User: What surface does this 90-residue minibinder cover on its target, a DUF2283 domain-containing protein from Streptomyces?

Target: MSPLRYELVFSDDTGTTEDVVVVERTPLTGSGGHPVYADPTGIIRAEISDRDEVRILATGAHQEVSRQVRARALPDPEPEDPSSAAA

Starting binder: SNYSEKETDALLEIMKEYLGFSDREIRKIRASPALPGILRVVEILFSGLSEEEKMRRAKEVRDGPEEMDADVVSMIVIRYQKYMERLAAQ

Structure prediction before any mutation:
């Protein structure tokens, strides 16, 4: 099952700065057949493959992504109501 | 839309001063065919609109017909959110 969350890392061409955002899986599937993830604002969207390959999505599809963007899967959250209530 | 040279300079200066873009990055952005879309996102985010309206309008620009540099816009949004968090913490 695809991870619920990823950390996206955008690096500049010098490697001096990194911009990081957490994205969450949406119910949508991208044109490449992989899940679409989005940030809390909904402005940043990415299709992320089962090999953690990232494609930042934009409607005006005239351009290719030119920057290095990497994705790192985050652990799924622990179940909120563990079986401790049954104990 | 169309920005005068002075408006372009002012918006690019916001990117440098508040969003931490370097002079080299600004030169590349100024030469980019995606410049108008980038400037519109910056103008929206630094406007007097509510945060909810800013997000709605930024999505409209992302989804609009203008050529878009999705990586640069993502960096702008990330850095804008950090800037707003710093202001809220003061």
């Amino acid at each position: 099952m695809s991870p619920l969350r990823y950390e996206l890392v955008f690096s500049d061409d010098t490697g001096t700065t990194e911009d990081v955002v957490v994205v969450e899986r949406t119910p949508l599937t991208g044109s490449g057949g992989h899940p679409v993830y989005a940030d809390p604002t909904g402005i940043i969207r990415a299709e992320i493959s089962d090999r953690d390959e990232v494609r930042i999505l934009a409607t005006g599809a005239h351009q290719e992504v030119s920057r290095q963007v990497r994705a790192r899967a985050l652990p799924d959250p622990e179940p909120e109501d563990p079986s401790s209530a049954a104990a | 839309s169309n920005y005068s040279e002075k408006e372009t300079d002012a918006l690019l200066e916001i990117m440098k001063e508040y969003l931490g873009f370097s002079d080299r990055e600004i030169r590349k952005i100024r030469a980019s065919p995606a410049l108008p879309g980038i400037l519109r996102v910056v103008e929206i985010l630094f406007s007097g609109l509510s945060e909810e309206e800013k997000m709605r309008r930024a999505k409209e620009v992302r989804d609009g017909p203008e050529e878009m540099d999705a990586d640069v816009v993502s960096m702008i949004v990330i850095r804008y959110q950090k800037y707003m968090e710093r202001l809220a913490a003061q």

Expert: Its fourth and fifth helices cover a hydrophobic patch of strands and loops, including target F10, V21, I43, I44 and I56, bordered by charged D19 and R45. All structures and binding outcomes here are computed, with no measurements behind them.

User: Binder R62, in helix 4, hydrogen-bonds to the backbone of target G42 and I43 and lies against I43 and R45. Does R62→N retain, exceed or fall short of the starting binding?

Expert: It is predicted to exceed it, and becomes the working design. N62 still touches target I43 and adds hydrogen bonds to T59. These may help, as may removing a positive charge beside target R45.

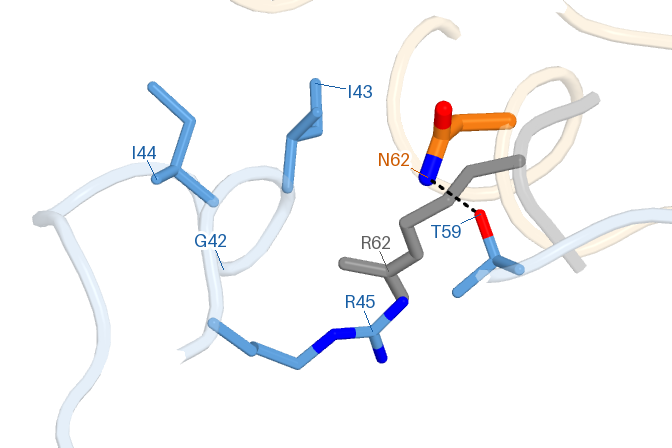
R62→N is shown with target G42, I43, R45 and T59, the old side chain gray, the new one orange and target residues blue. Here and below, any dashes link polar atoms that lie close in one sampled model; the text counts only contacts that most of the models share.

User: Binder loop residue M68 only grazes target H62 and Q63. Does M68→G compromise recognition?

Expert: Yes, predicted recognition suffers badly, and no reliable binding arrangement emerges. Such faint contacts don't explain this; methionine may support the loop's shape.

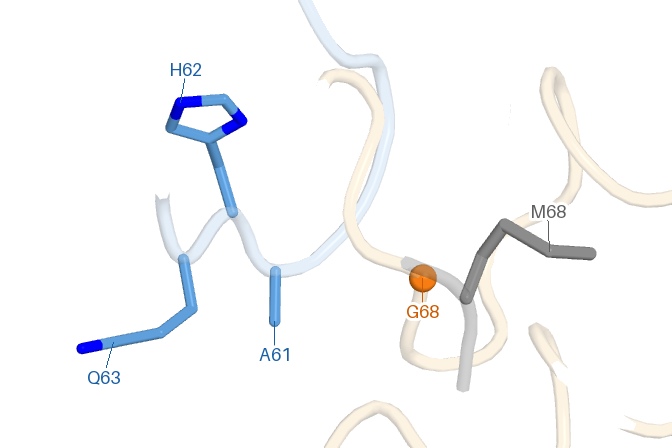
M68→G is shown with target A61, H62 and Q63.

User: Next in that loop, D69 sits near the similarly negative target E64. What is the consequence of D69→I?

Expert: Greatly reduced predicted binding, with no dependable placement on the target. Removing a repulsion should help, so the aspartate perhaps has a structural role just before helix 5.

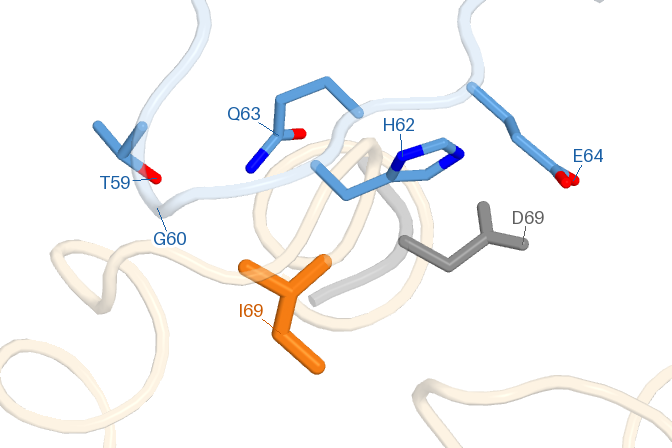
D69→I is overlaid on the earlier pose, with target T59, Q63 and E64.

User: Binder A58, in helix 4, brushes target I43. Should A58→E strengthen or weaken binding?

Expert: It is predicted to weaken it sharply, leaving the binder's position uncertain. A larger, charged group probably fits poorly beside that hydrophobic isoleucine.

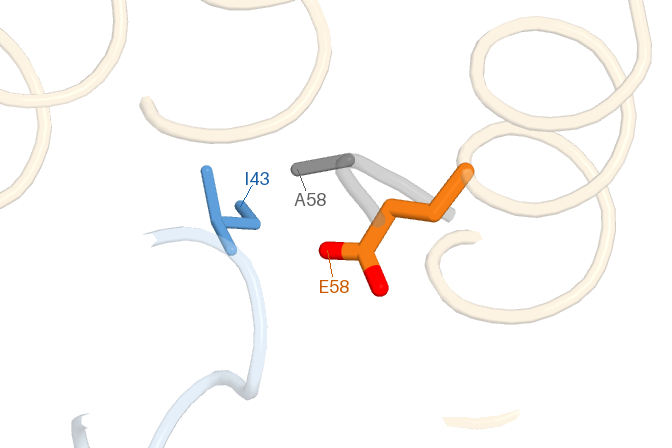
A58→E is overlaid on the earlier pose, with target I43.

User: Binder K59 rests on target G42 and I43, near the positive R45. In which direction does K59→F push binding?

Expert: Far downward in the prediction, with no convincing complex. A rigid ring may fail to fit where flexible lysine does.

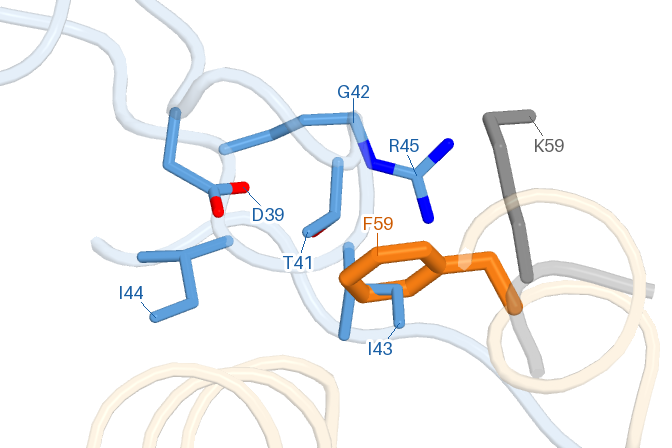
K59→F is overlaid on the earlier pose, with target G42, I43 and R45.

User: Back to binder M68 and its light contact with target H62 and Q63. Briefly, M68→T and binding?

Expert: Predicted binding is severely impaired, again without a trustworthy arrangement. Neither glycine nor threonine replaces methionine, suggesting that its long side chain matters in a way the target contacts don't reveal.

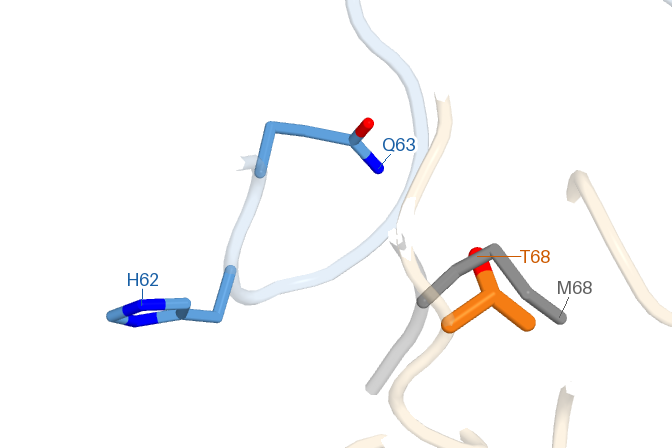
M68→T is overlaid on the earlier pose, with target H62 and Q63.

User: Binder S74, in helix 5, sits against target I44. How does S74→D compare with the working design?

Expert: Its predicted binding falls far short, and it has no clear placement. Burying a charge against hydrophobic surface probably costs too much, since the carboxylate must shed water.

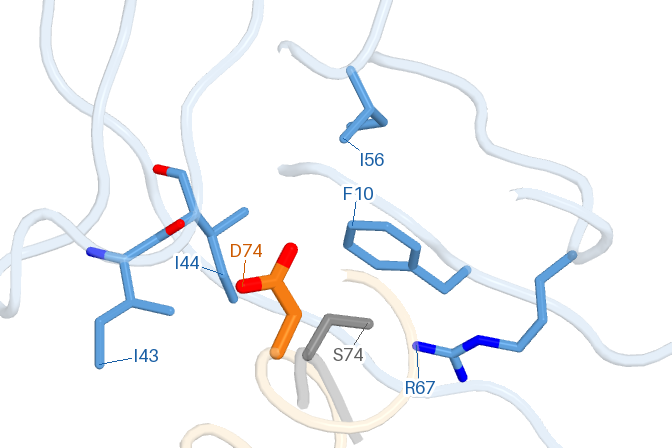
S74→D is overlaid on the earlier pose, with target F10, I44 and I56.

User: Does K59→I, replacing the binder lysine that lies against target G42 and I43, compromise recognition?

Expert: Yes, heavily, as modelled. The binder shifts, I59 finds no lasting contact, and binder N62 and D71 lose their packing against target I43 and S66, respectively. Both hydrophobic replacements fare poorly, so lysine's flexibility or polarity may outweigh its repulsion from target R45.

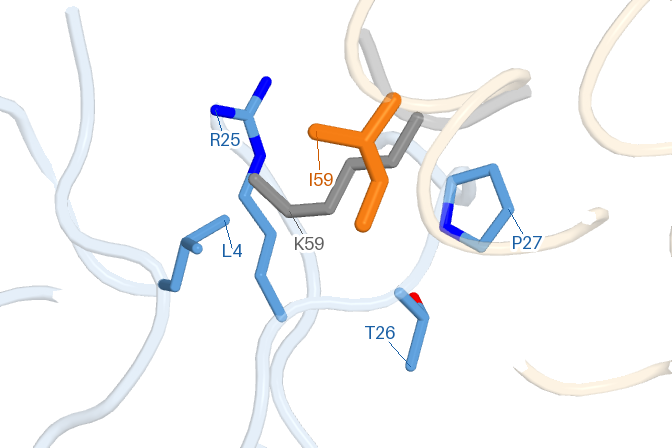
K59→I is shown with the old binder overlaid on the new pose, with target L4, R25, T26 and P27.

User: This round combines D69→N, D71→V, S74→D and R79→Y. Binder D69 lies near target E64, D71 hydrogen-bonds and packs along target E64 to R67, S74 touches target I44, and R79 forms a salt bridge with target D19. What is the consequence?

Expert: Much lower predicted binding, with no credible complex to inspect. S74→D was damaging alone and could suffice, so the other changes cannot be judged individually.

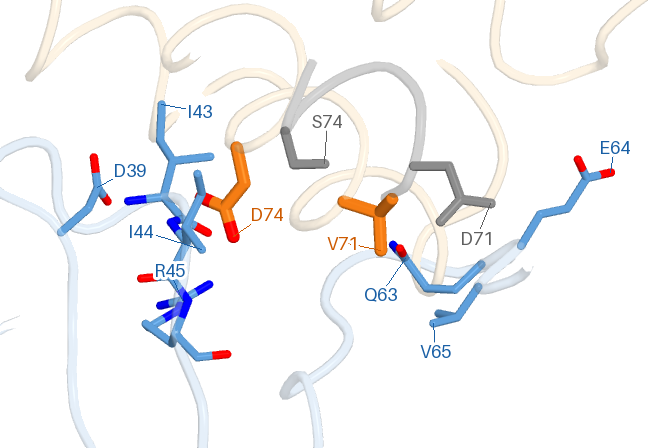
D71→V and S74→D are overlaid on the earlier pose, with target I43, I44, E64 and V65.

User: Is S74→K, at the binder serine touching target I44, expected to strengthen or weaken binding?

Expert: It is expected to weaken it greatly. K74 still meets target I44, but binder D63 loses its salt bridge to target R45. Accommodating a long, charged side chain may disturb the surrounding fit.

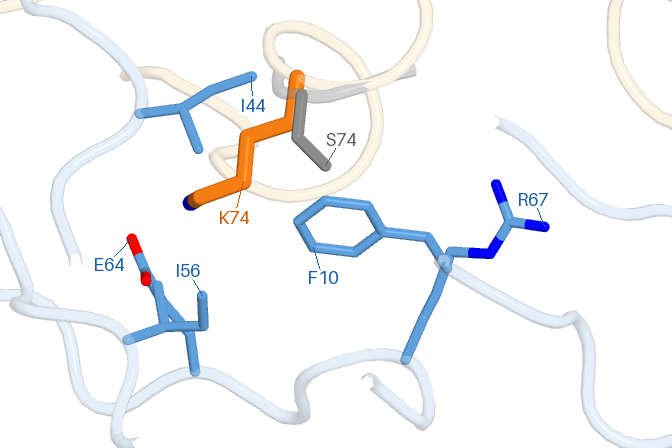
S74→K is shown with target F10, I44, I56, E64 and R67.

User: Binder D71, in helix 5, hydrogen-bonds to target E64, S66 and R67 and touches V65. Which way does D71→V alone push binding?

Expert: Strongly upward in the prediction, so it joins N62 in the working design. The binder shifts, V71 nestles against target F10, I56, Q68 and V69, and binder M75 regains contact with target F10. Covering this largely hydrophobic surface seems worth more than the old hydrogen bonds. The earlier combination concealed a useful change.

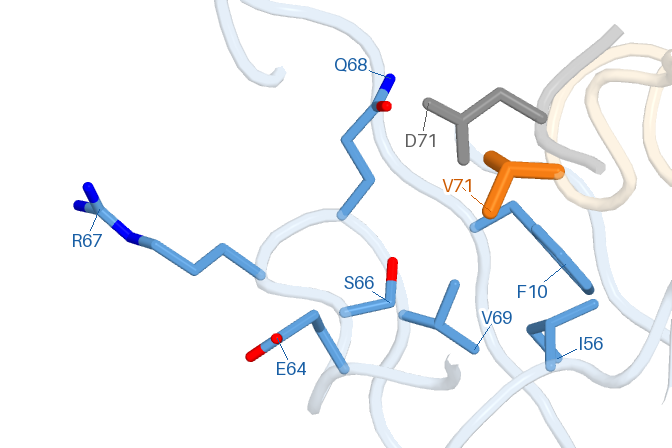
D71→V is shown with target F10, I56, S66, Q68 and V69.

User: Binder E25 lies near target D12, K28 and D63 form salt bridges with target D13 and R45, and S74 now touches target F10 and I44. Briefly, E25→L, K28→D, D63→I and S74→D together?

Expert: They badly impair predicted binding, and no well-defined complex results. Giving up both salt bridges and burying an aspartate are plausible causes that this round cannot separate.

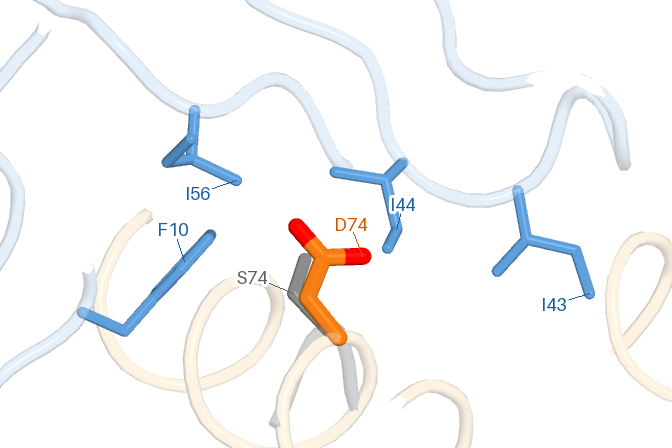
S74→D is overlaid on the earlier pose, with target F10, I43, I44 and I56.

User: S74→T adds just a methyl group where the binder meets target F10 and I44. Does it match, exceed or fall short of the working design?

Expert: It falls far short in predicted binding. T74 keeps both contacts, but binder V71 loses target V69 and binder M75 loses target F10. The space seems so tight that even a small branch displaces neighbours.

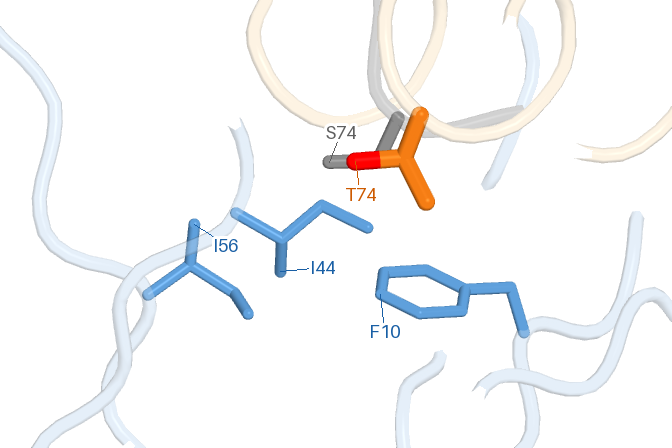
S74→T is shown with target F10, I44 and I56.

User: Binder R27 and P65 have no consistent target contact, D63 pairs with target R45, and A70 rests on target I56 and A58. Do R27→K, D63→E, P65→E and A70→G together compromise recognition?

Expert: No, predicted recognition improves, and all four enter the working design. E63 keeps the salt bridge, E65 gains a backbone hydrogen bond to target T59, G70 only skims target I56 to A58, and K27 makes no stable contact. Replacing proline may let the loop settle better, but no single change can take the credit.

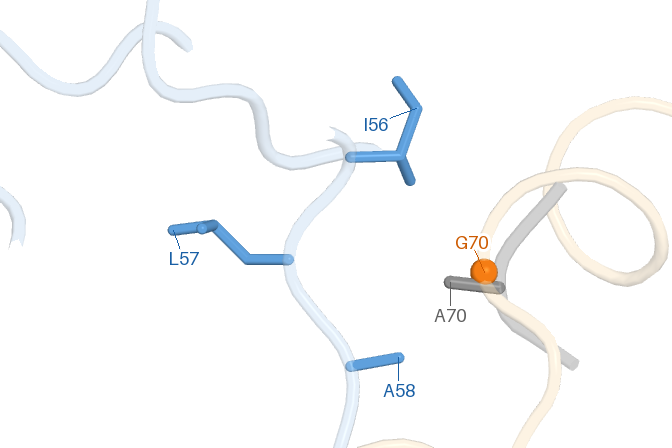
A70→G is shown with target I56, L57 and A58.

User: Binder P33 lacks a regular target partner, E65 bonds to target T59, S74 touches target F10 and I44, and M75 also meets target F10. What follows from P33→D, E65→M, S74→A and M75→K?

Expert: Essentially unaltered predicted binding, so the working design stays. D33 remains unengaged, M65 keeps the backbone bond, and A74 and K75 preserve their packing. K75 adds a hydrogen bond to the backbone of target S11, while binder V71 loses target V69. Alanine seems small enough here, though gains and losses could be cancelling.

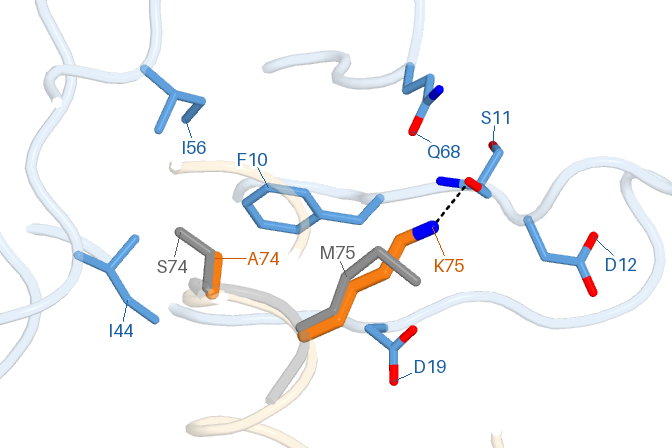
M75→K and S74→A are shown with target F10, S11 and I44.

User: Binder P33 and D69 have no persistent target contacts, while E65 bonds to target T59 and S74 meets target F10 and I44. Should P33→H, E65→S, D69→M and S74→L strengthen or weaken binding?

Expert: They are predicted to weaken it drastically, leaving no reliable placement. Leucine may crowd position 74, and losing D69 was costly before, but neither is isolated here.

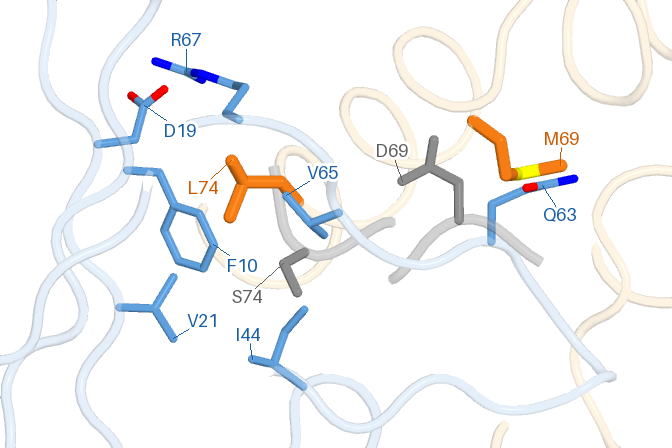
S74→L and D69→M are overlaid on the earlier pose, with target F10, I44, Q63 and V65.

User: Which design is best overall?

Expert: The one carrying R27→K, R62→N, D63→E, P65→E, A70→G and D71→V. Its predicted binding is far better than the starting binder's, and its interface is modelled with confidence.

Final binder: SNYSEKETDALLEIMKEYLGFSDREIKKIRASPALPGILRVVEILFSGLSEEEKMRRAKEVNEGEEEMDGVVVSMIVIRYQKYMERLAAQ

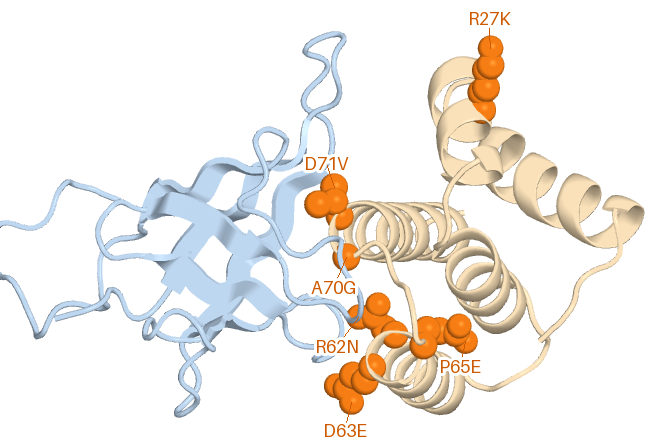
The final complex shows the target in pale blue and the binder in pale orange, with side chains that differ from the start as orange spheres.

User: What does this target want from a binder?

Expert: The predictions favor a hydrophobic face on helix 5, with binder V71, M75, V77 and I78 covering the patch around target F10, I43, I44 and I56. Valine at 71 has the clearest support. Within that face, position 74 should stay tiny and uncharged: serine, or possibly alanine.

Around the rim, they favor neutral asparagine over arginine at binder 62, an acid at 63 facing target R45, and arginine at 79 facing target D19, although those salt bridges are never tested alone. The binder loop adds backbone hydrogen bonds to target T59 and G60.

They disfavor bulk, branching or charge at binder 74, glutamate at 58, and hydrophobic replacements for K59. Binder M68 and D69 also seem best kept, since a side chain that scarcely meets the target can still matter.